# A minibinder for precorrin-2 dehydrogenase from Alicyclobacillus

Target sequence: MLYPVWLKLAGTKCLVVGGGRIALRRAMTLVNCGARVVIVSPQLCAELLTMQERGDIEHIAARYEPFYLDDTKLVIAATDRRDVNAAIGRDARDRGILCNIADVQAESDFFLPSLVNCGAVQVAISTGGASPTTAKALRQALAADLEDGGNRFVSLLRTLPDSLSR

Starting binder: GKKMKIYLINVVMGFTEEPSDEQAKELSEAAREFFQRVLGKPDVRLLSWSKSADKEEKSASVSFLYQYTD

The predicted pose of the binder on its target:
């Protein structure tokens, strides 16, 4: 059984260790949440370099060391080396820092669900890992219905933020 | 035949301002109907719900827990 939460990450330091496609996807999500994203990797893929040049992320061109976890709210271990990812996980646990390990989800402190965005409303759907296929189907159906507004749930999701913002 | 299993669906929705209790109830009913339709399960029902808000942070959430059998 998992406990679903919404994390306020705006202005917080979030560490991503790795410079490839997995690190890119995680960094993009964290940047969209307003986090201060710091990436530790000897090299960055082209898209991450573009994000760095725009000022979306900070880059430390180095190998991982435990002291990079200082003042970090959460860390994502997204390297292509299992030993490095495992070390990050252990170091984070020793410090009480939430860690997601990209290649071994069973060792992660939290999971990264697929989100459905409807304007200012974010929806996360979970079956606690008991039926991942069901959770995916529900999210996909909701995303599809958001395009045409074909049901009462979608209609409410679209109108509530406007009503509340007045 | 196989015994039916009990499954849970947890839905968390994030808002900039807290929905009223009436709005949350309306959301929970609409979501239940949506899940029933997508899953083909007429027995989807709400077990519990909660909401929380932080006006200074301009954030709020509503959480719904549903049950169905398969």

All structures and binding changes described here are computed predictions, not experimental observations.

## The binder's first helix and its neighbors

The first variant has isoleucine in place of Met13, methionine in place of Ala31 and glycine in place of Leu39, and is predicted to diminish binding. No reliable complex emerges. In the parent sequence, Met13 on the first strand and Ala31 on the first helix both touch the target's Phe153, while Leu39 covers the target's Leu138. Reshaping these hydrophobic contacts all at once may spoil the fit.

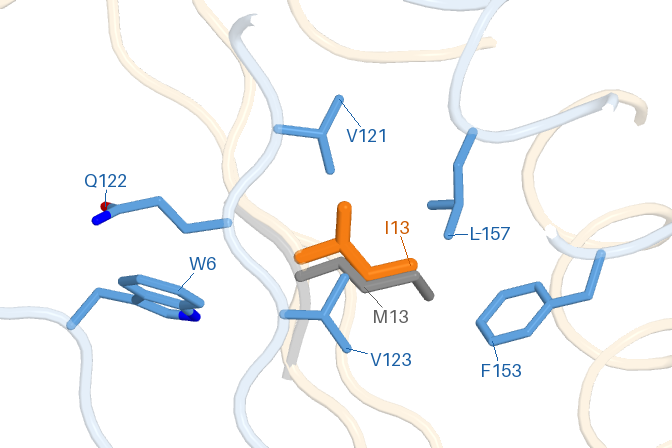
Isoleucine in place of Met13, overlaid on the earlier pose near the target's Val123 and Phe153, with old side chains gray, new ones orange and target residues blue. Only one of the repeated predictions is pictured each time, with dashes for its possible hydrogen bonds; the text goes by what most predictions agree on, which may be fewer bonds.

Tyrosine in place of Ala30, phenylalanine in place of Val38 and asparagine in place of Ser61 give a predicted loss. The binder's Ala30 lies against the target's Arg152 and Phe153, its Val38 against Leu138 and Ala141, and its Ser61 only grazes Trp6. The variant has no dependable pose, perhaps because aromatic rings crowd spaces that suit small side chains.

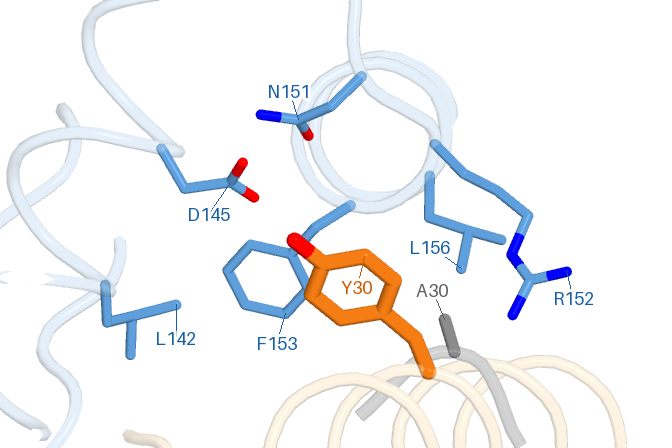
Tyrosine in place of Ala30, with the target's Arg152, Phe153 and Leu156.

With valine in place of Leu27, tryptophan in place of Leu39 and isoleucine in place of Ser61, binding is predicted to diminish. Valine shortens a side chain that reaches the target's Phe153 and Leu160, and tryptophan adds bulk by the target's Leu138. The pose is too uncertain to show which matters.

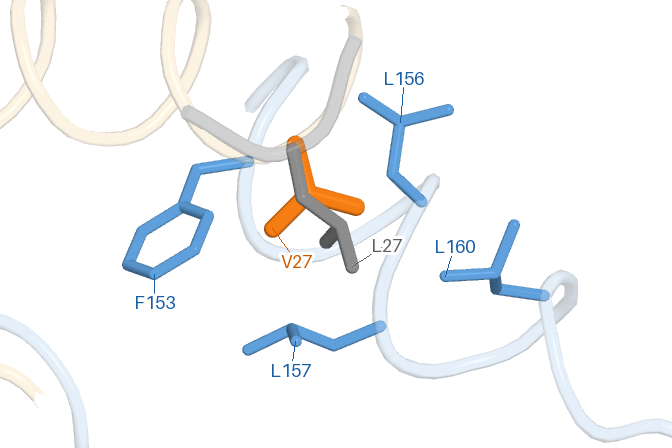
Valine in place of Leu27, with the target's Phe153 and Leu160.

Glutamine in place of Glu26 and leucine in place of Phe34 bring a predicted loss, again without a trustworthy pose. The parent sequence rests Glu26 on the target's Leu156, while Phe34 spans the target's Ala141, Leu142 and Phe153. Leucine is plausibly too small to cover that patch.

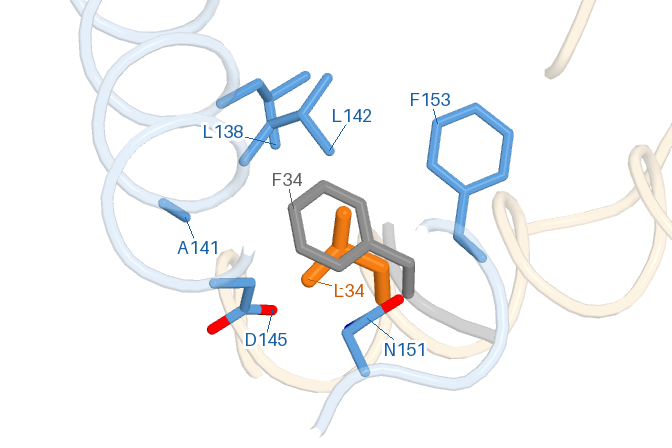
Leucine in place of Phe34, with the target's Ala141, Leu142 and Phe153.

## Along the target's strand

Arginine in place of Val12 and histidine in place of Phe15 are predicted to boost binding. The binder's Val12 formerly lay on the target's Trp6 and made a backbone hydrogen bond with Ala124; Arg12 instead lies against the target's Val121, Leu160 and Pro161. His15 gives up phenylalanine's contact with Val121, touching Pro161 and hydrogen-bonding to its backbone.

The pose shifts too, as the first strand slides by three residues. The binder's Tyr7 takes over from Asn10 in pairing with the target's Ser126, and Ile6 takes over from Ile9 on the target's Leu138. Arginine may favor this alignment because its long chain can pack while its charge stays exposed, though the replacements are not tested separately. This variant becomes the parent sequence.

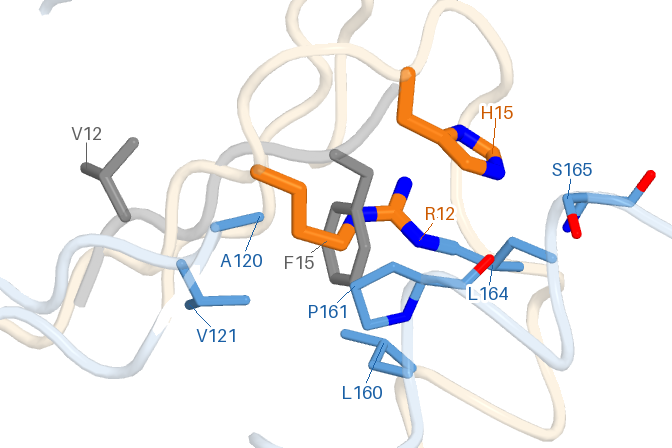
Arginine in place of Val12 and histidine in place of Phe15, with the old binder overlaid on the new pose near the target's Val121, Leu160 and Pro161.

A variant with glutamate in place of Lys5, isoleucine in place of Phe35 and proline in place of Leu39 is predicted to diminish binding. Position 5 hardly meets the target either way, but the other two largely let go of the target's Leu138, and proline probably disturbs the helix. The pose moves, breaking the backbone bond between the binder's Tyr7 and the target's Ser126.

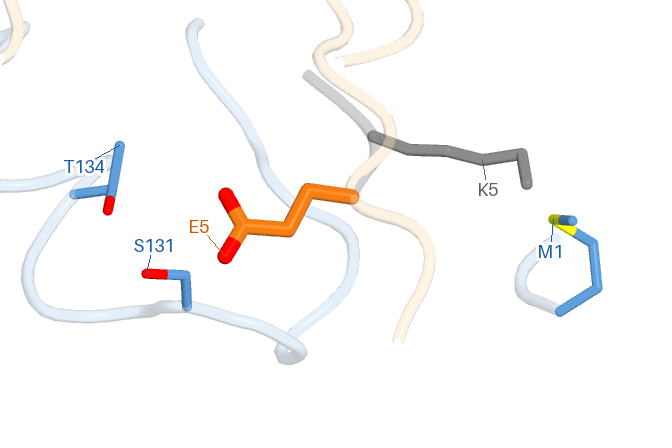
Glutamate in place of Lys5, with the target's Met1, Ser131 and Thr134.

Proline in place of Ile9, isoleucine in place of Asn10 and arginine in place of Val11 yield a predicted gain. Pro9 keeps the contact with the target's Trp6 and the backbone bond to Ala124, and adds packing against Pro4 and Ala124. Proline cannot donate a backbone hydrogen bond, but its carbonyl can still accept one.

Where the binder's Asn10 only brushed the target's Val123, Phe153 and Leu157, Ile10 settles against them, a sensible match for a hydrophobic pocket. Arg11 retains valine's contact with the target's Trp6 and backbone bond to Gln122, and adds a further hydrogen bond to Gln122. The binder's Phe35 also reaches the target's Ile125. Credit belongs to the set, and all three replacements join the parent sequence.

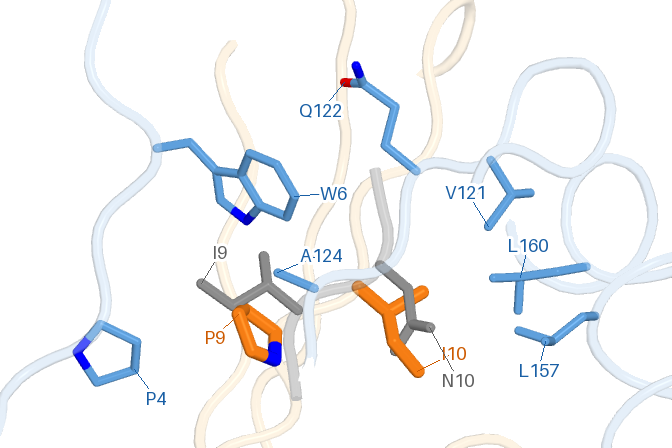
Proline in place of Ile9 and isoleucine in place of Asn10, with the target's Pro4, Trp6, Ala124 and Leu157.

## Around the target's last helix and Leu138

Glycine in place of Glu26, tyrosine in place of Glu29 and methionine in place of Leu65 leave predicted binding about the same. Gly26 forfeits a salt bridge to the target's Arg152, Tyr29 makes no lasting contact, and Met65 touches the target's Met1 as leucine did. The bridge seems dispensable, as exposed ion pairs often are. The parent sequence stays.

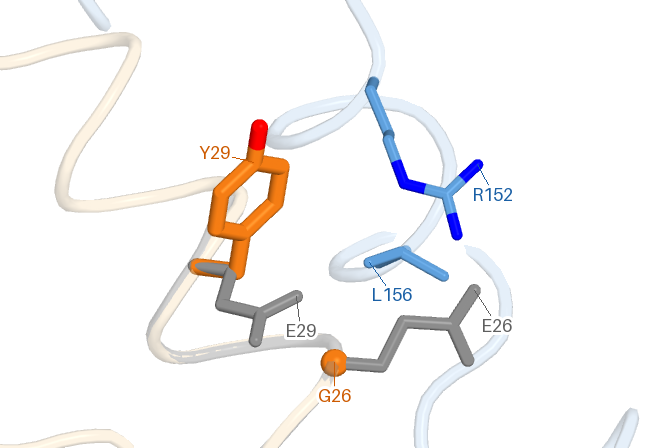
Glycine in place of Glu26 and tyrosine in place of Glu29, with the target's Arg152 and Leu156.

Leucine in place of Ile6 and valine in place of Pro19 make little predicted difference and are not kept. Leu6 preserves the hydrophobic contact with the target's Leu138. In the loop, Val19 loses proline's hold on the target's Leu164, perhaps offset by the binder's Arg12 meeting the target's Leu160.

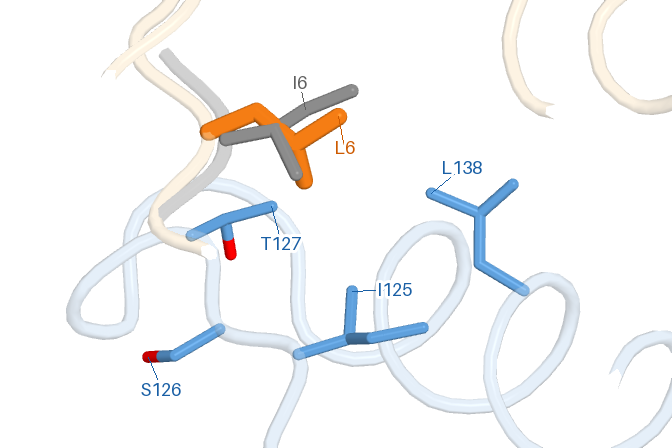
Leucine in place of Ile6, with the target's Ile125 and Leu138.

Methionine in place of Glu29 and glutamate in place of Ala60 are predicted to be neutral, and are also left behind. The original residues only skim the target's Arg152 and Leu164, respectively, and the new ones make no persistent contact, so little seems to be at stake.

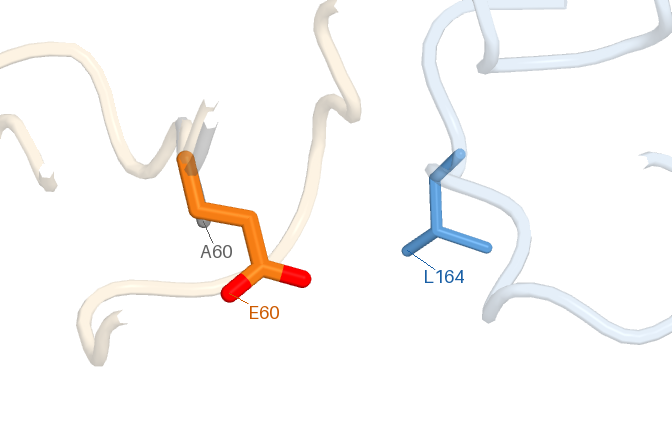
Glutamate in place of Ala60, with the target's Leu164.

With serine in place of Glu26 and glutamate in place of Leu27, predicted binding is essentially unchanged. Ser26 drops the salt bridge to the target's Arg152, and Glu27 gives up leucine's packing on the target's Phe153 and Leu160. Such tolerance for a charge beside hydrophobic residues is surprising; new contacts from the binder's Arg12 and His15 may compensate. The parent sequence remains.

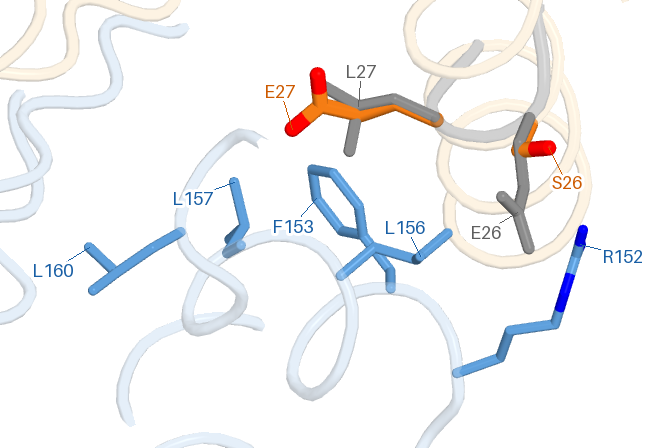
Glutamate in place of Leu27 and serine in place of Glu26, with the target's Arg152, Phe153 and Leu160.

## The central strand and its surroundings

Histidine in place of Leu8, leucine in place of Glu18 and aspartate in place of Ser61 produce a large predicted loss. His8 still touches the target's Phe153 and adds a hydrogen bond to the backbone of Ala124, but the binder's Ile10 loses Phe153 and its Arg11 loses the extra bond to Gln122. Leu18 stays clear of the target, while Asp61 comes against the target's Trp6. Putting polar groups against these aromatic residues may cost more than a new bond repays.

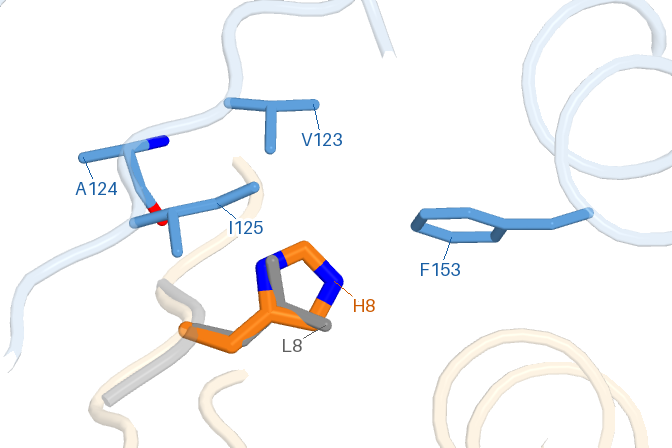
Histidine in place of Leu8, with the target's Val123, Ala124 and Phe153.

Tryptophan in place of Pro9, tyrosine in place of Gln23 and alanine in place of Glu26 are predicted to diminish binding. Trp9 keeps proline's contacts and reaches the target's Ser126. Tyr23 trades the target's Ser163 for Leu156, Leu160 and Leu164, and Ala26 cannot bridge to Arg152. The added contacts do not explain the result, although the binder's Phe35 does leave the target's Ile125.

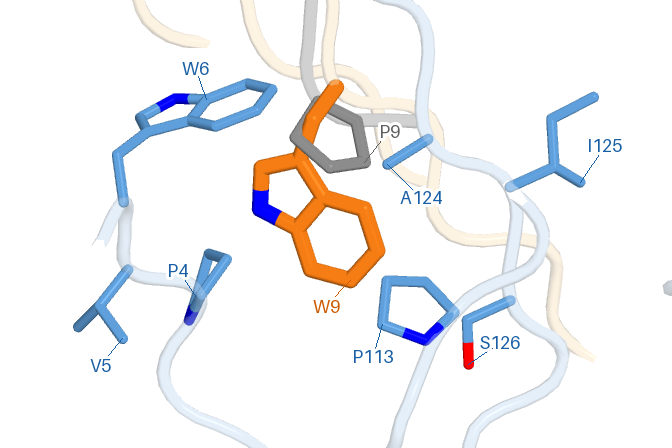
Tryptophan in place of Pro9, with the target's Pro4, Trp6, Ala124 and Ser126.

Aspartate in place of Glu33, isoleucine in place of Phe34 and tryptophan in place of Phe35 are predicted to diminish binding sharply. Asp33 keeps the salt bridge to the target's Arg152, and Trp35 still covers the target's Ile125 and Leu138. Ile34, however, touches only Phe153, abandoning the target's Ala141 and Leu142. Together with the earlier leucine variant, this suggests that position 34 needs the ring's reach.

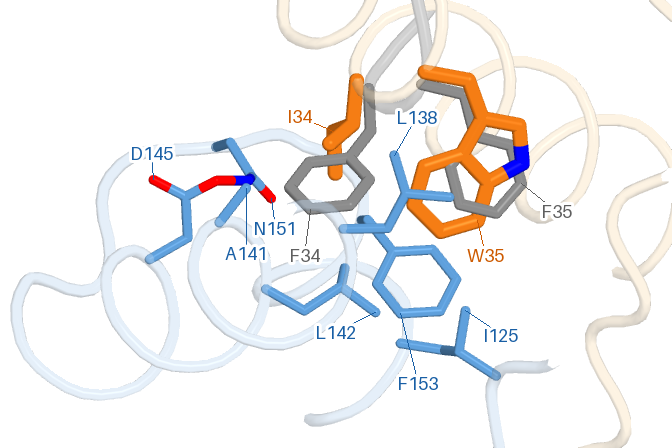
Isoleucine in place of Phe34 and tryptophan in place of Phe35, with the target's Ile125, Leu138, Ala141, Leu142 and Phe153.

A variant carrying isoleucine in place of Pro9, isoleucine in place of Asp54 and asparagine in place of Tyr68 shows a predicted loss. Ile9 keeps the backbone bond to the target's Ala124 but no longer packs against it. Ile54 removes a salt bridge to the target's Lys8, and Asn68 drops a faint contact with Thr134. The binder's Phe35 again leaves the target's Ile125, so proline may help seat the strand and helix together.

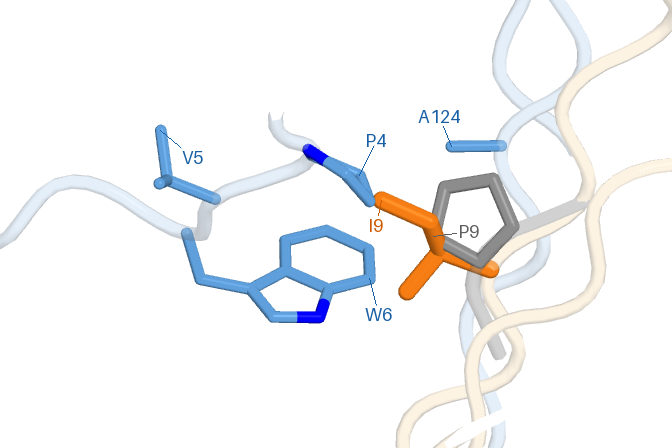
Isoleucine in place of Pro9, with the target's Pro4, Trp6 and Ala124.

Binding is predicted to diminish with leucine in place of Tyr7, aspartate in place of Glu29 and serine in place of Glu56. The binder's Tyr7 hydrogen-bonds to the backbone of the target's Leu2 and lies across Leu2, Ser126, Thr127 and Gly128. Leu7 keeps the backbone pairing with Ser126 but packs only against the target's Pro4. The other positions hardly touch the target, making the missing ring and hydroxyl the likeliest cause.

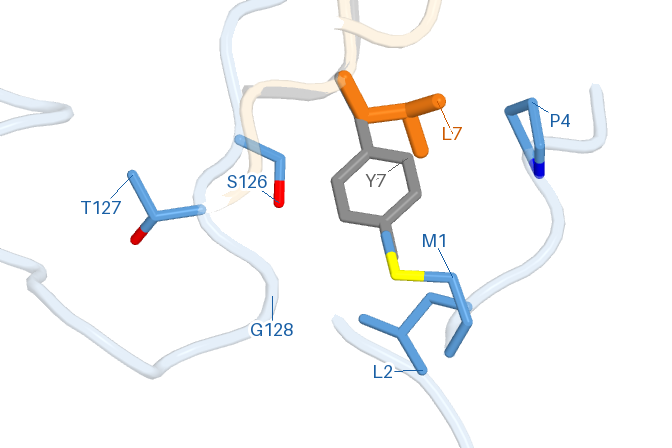
Leucine in place of Tyr7, with the target's Leu2, Pro4, Ser126, Thr127 and Gly128.

Asparagine in place of Arg11 and arginine in place of Gln23 lead to a large predicted loss, with no credible pose. In the parent sequence, Arg11 lies on the target's Trp6 and bonds to Gln122, and Gln23 bonds to the backbone of the target's Ser163. Short, polar asparagine may cover Trp6 poorly and is less suited to a strand, though either replacement could be responsible.

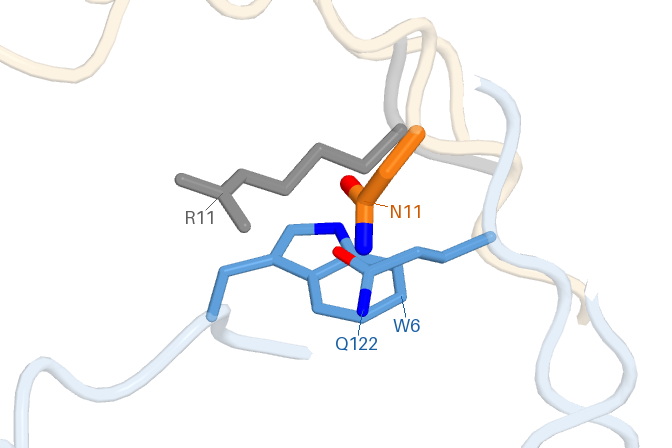
Asparagine in place of Arg11, overlaid on the earlier pose with the target's Trp6 and Gln122.

Threonine in place of Pro9 and phenylalanine in place of Leu27 amount to a predicted loss. Thr9 retains the target's Trp6 and the backbone bond to Ala124 but stops packing on Pro4 and Ala124. Phe27 spreads onto the target's Leu156 and Leu157, yet the binder's Ile10 loses Val123 and its Phe35 loses Ile125. That last contact disappears whenever Pro9 is replaced, consistent with proline setting the local fit.

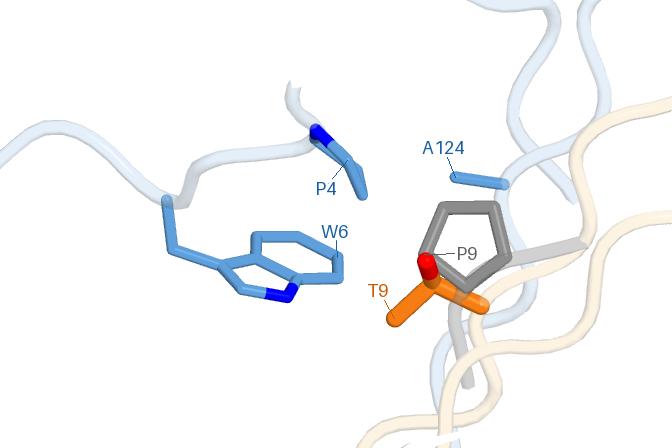
Threonine in place of Pro9, with the target's Pro4, Trp6 and Ala124.

Asparagine in place of Ile6 and tryptophan in place of Glu57 are predicted to diminish binding. Polar Asn6 scarcely meets the target's Leu138, and the neighboring Tyr7 slips off the target's Thr127 and Gly128. In the binder's loop, Trp57 lies against the target's Trp6, Leu7 and Lys8 but sacrifices the salt bridge to Lys8. Since leucine is tolerated at position 6, hydrophobic character probably matters there.

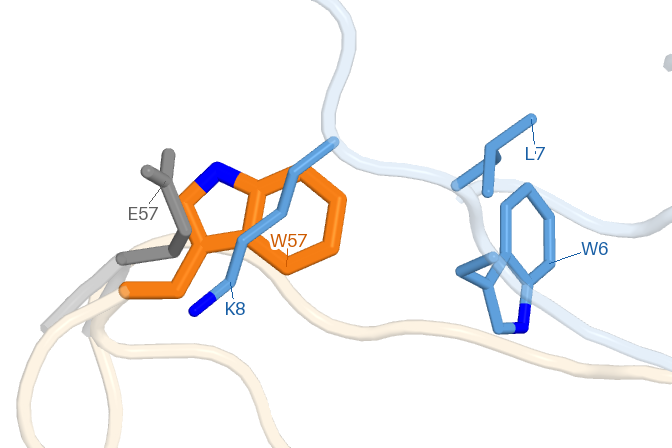
Tryptophan in place of Glu57, with the target's Trp6, Leu7 and Lys8.

## What the target wants from a binder

The best design carries Pro9, Ile10, Arg11, Arg12 and His15, and shows a large predicted gain over the start, with a confidently modelled interface.

Final binder: GKKMKIYLPIRRMGHTEEPSDEQAKELSEAAREFFQRVLGKPDVRLLSWSKSADKEEKSASVSFLYQYTD

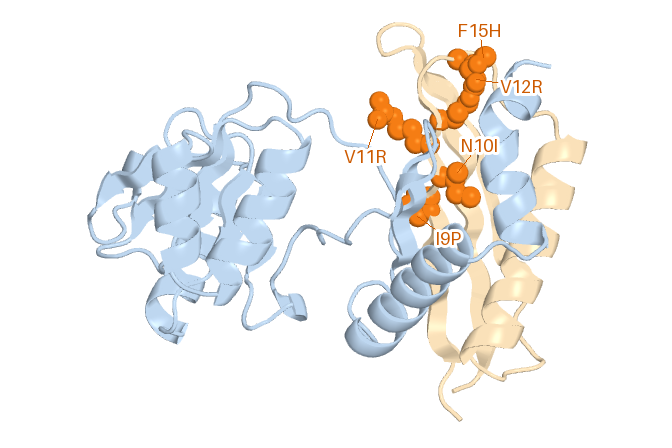
The whole final complex, with the target pale blue, the binder pale orange and the side chains that differ from the start as orange spheres.

The predictions favor a binder strand paired with the target from Ala120 to Ser126. Along it, they favor hydrophobic residues at binder positions 6, 8 and 10, facing the target's Leu138, Phe153 and Val123. Tyr7 suits the target's Leu2, Pro9 its Pro4 and Trp6, and Arg11 its Trp6 and Gln122. The binder's Arg12 and His15 lie by the target's last helix.

On the binder's helix, the predictions favor small residues at 30 and 31, phenylalanines at 34 and 35, and Val38 and Leu39 over the target's Leu138. Acidic residues at binder positions 54 and 57 complement the target's Lys8, while positions 26, 29 and 60 appear permissive.

Because the replacements come in groups, these preferences remain inferences. The predictions argue against shrinking Tyr7 or Phe34, replacing Pro9, putting polar groups among the hydrophobic contacts of binder positions 6 and 8, and adding bulk simply to touch more of the target.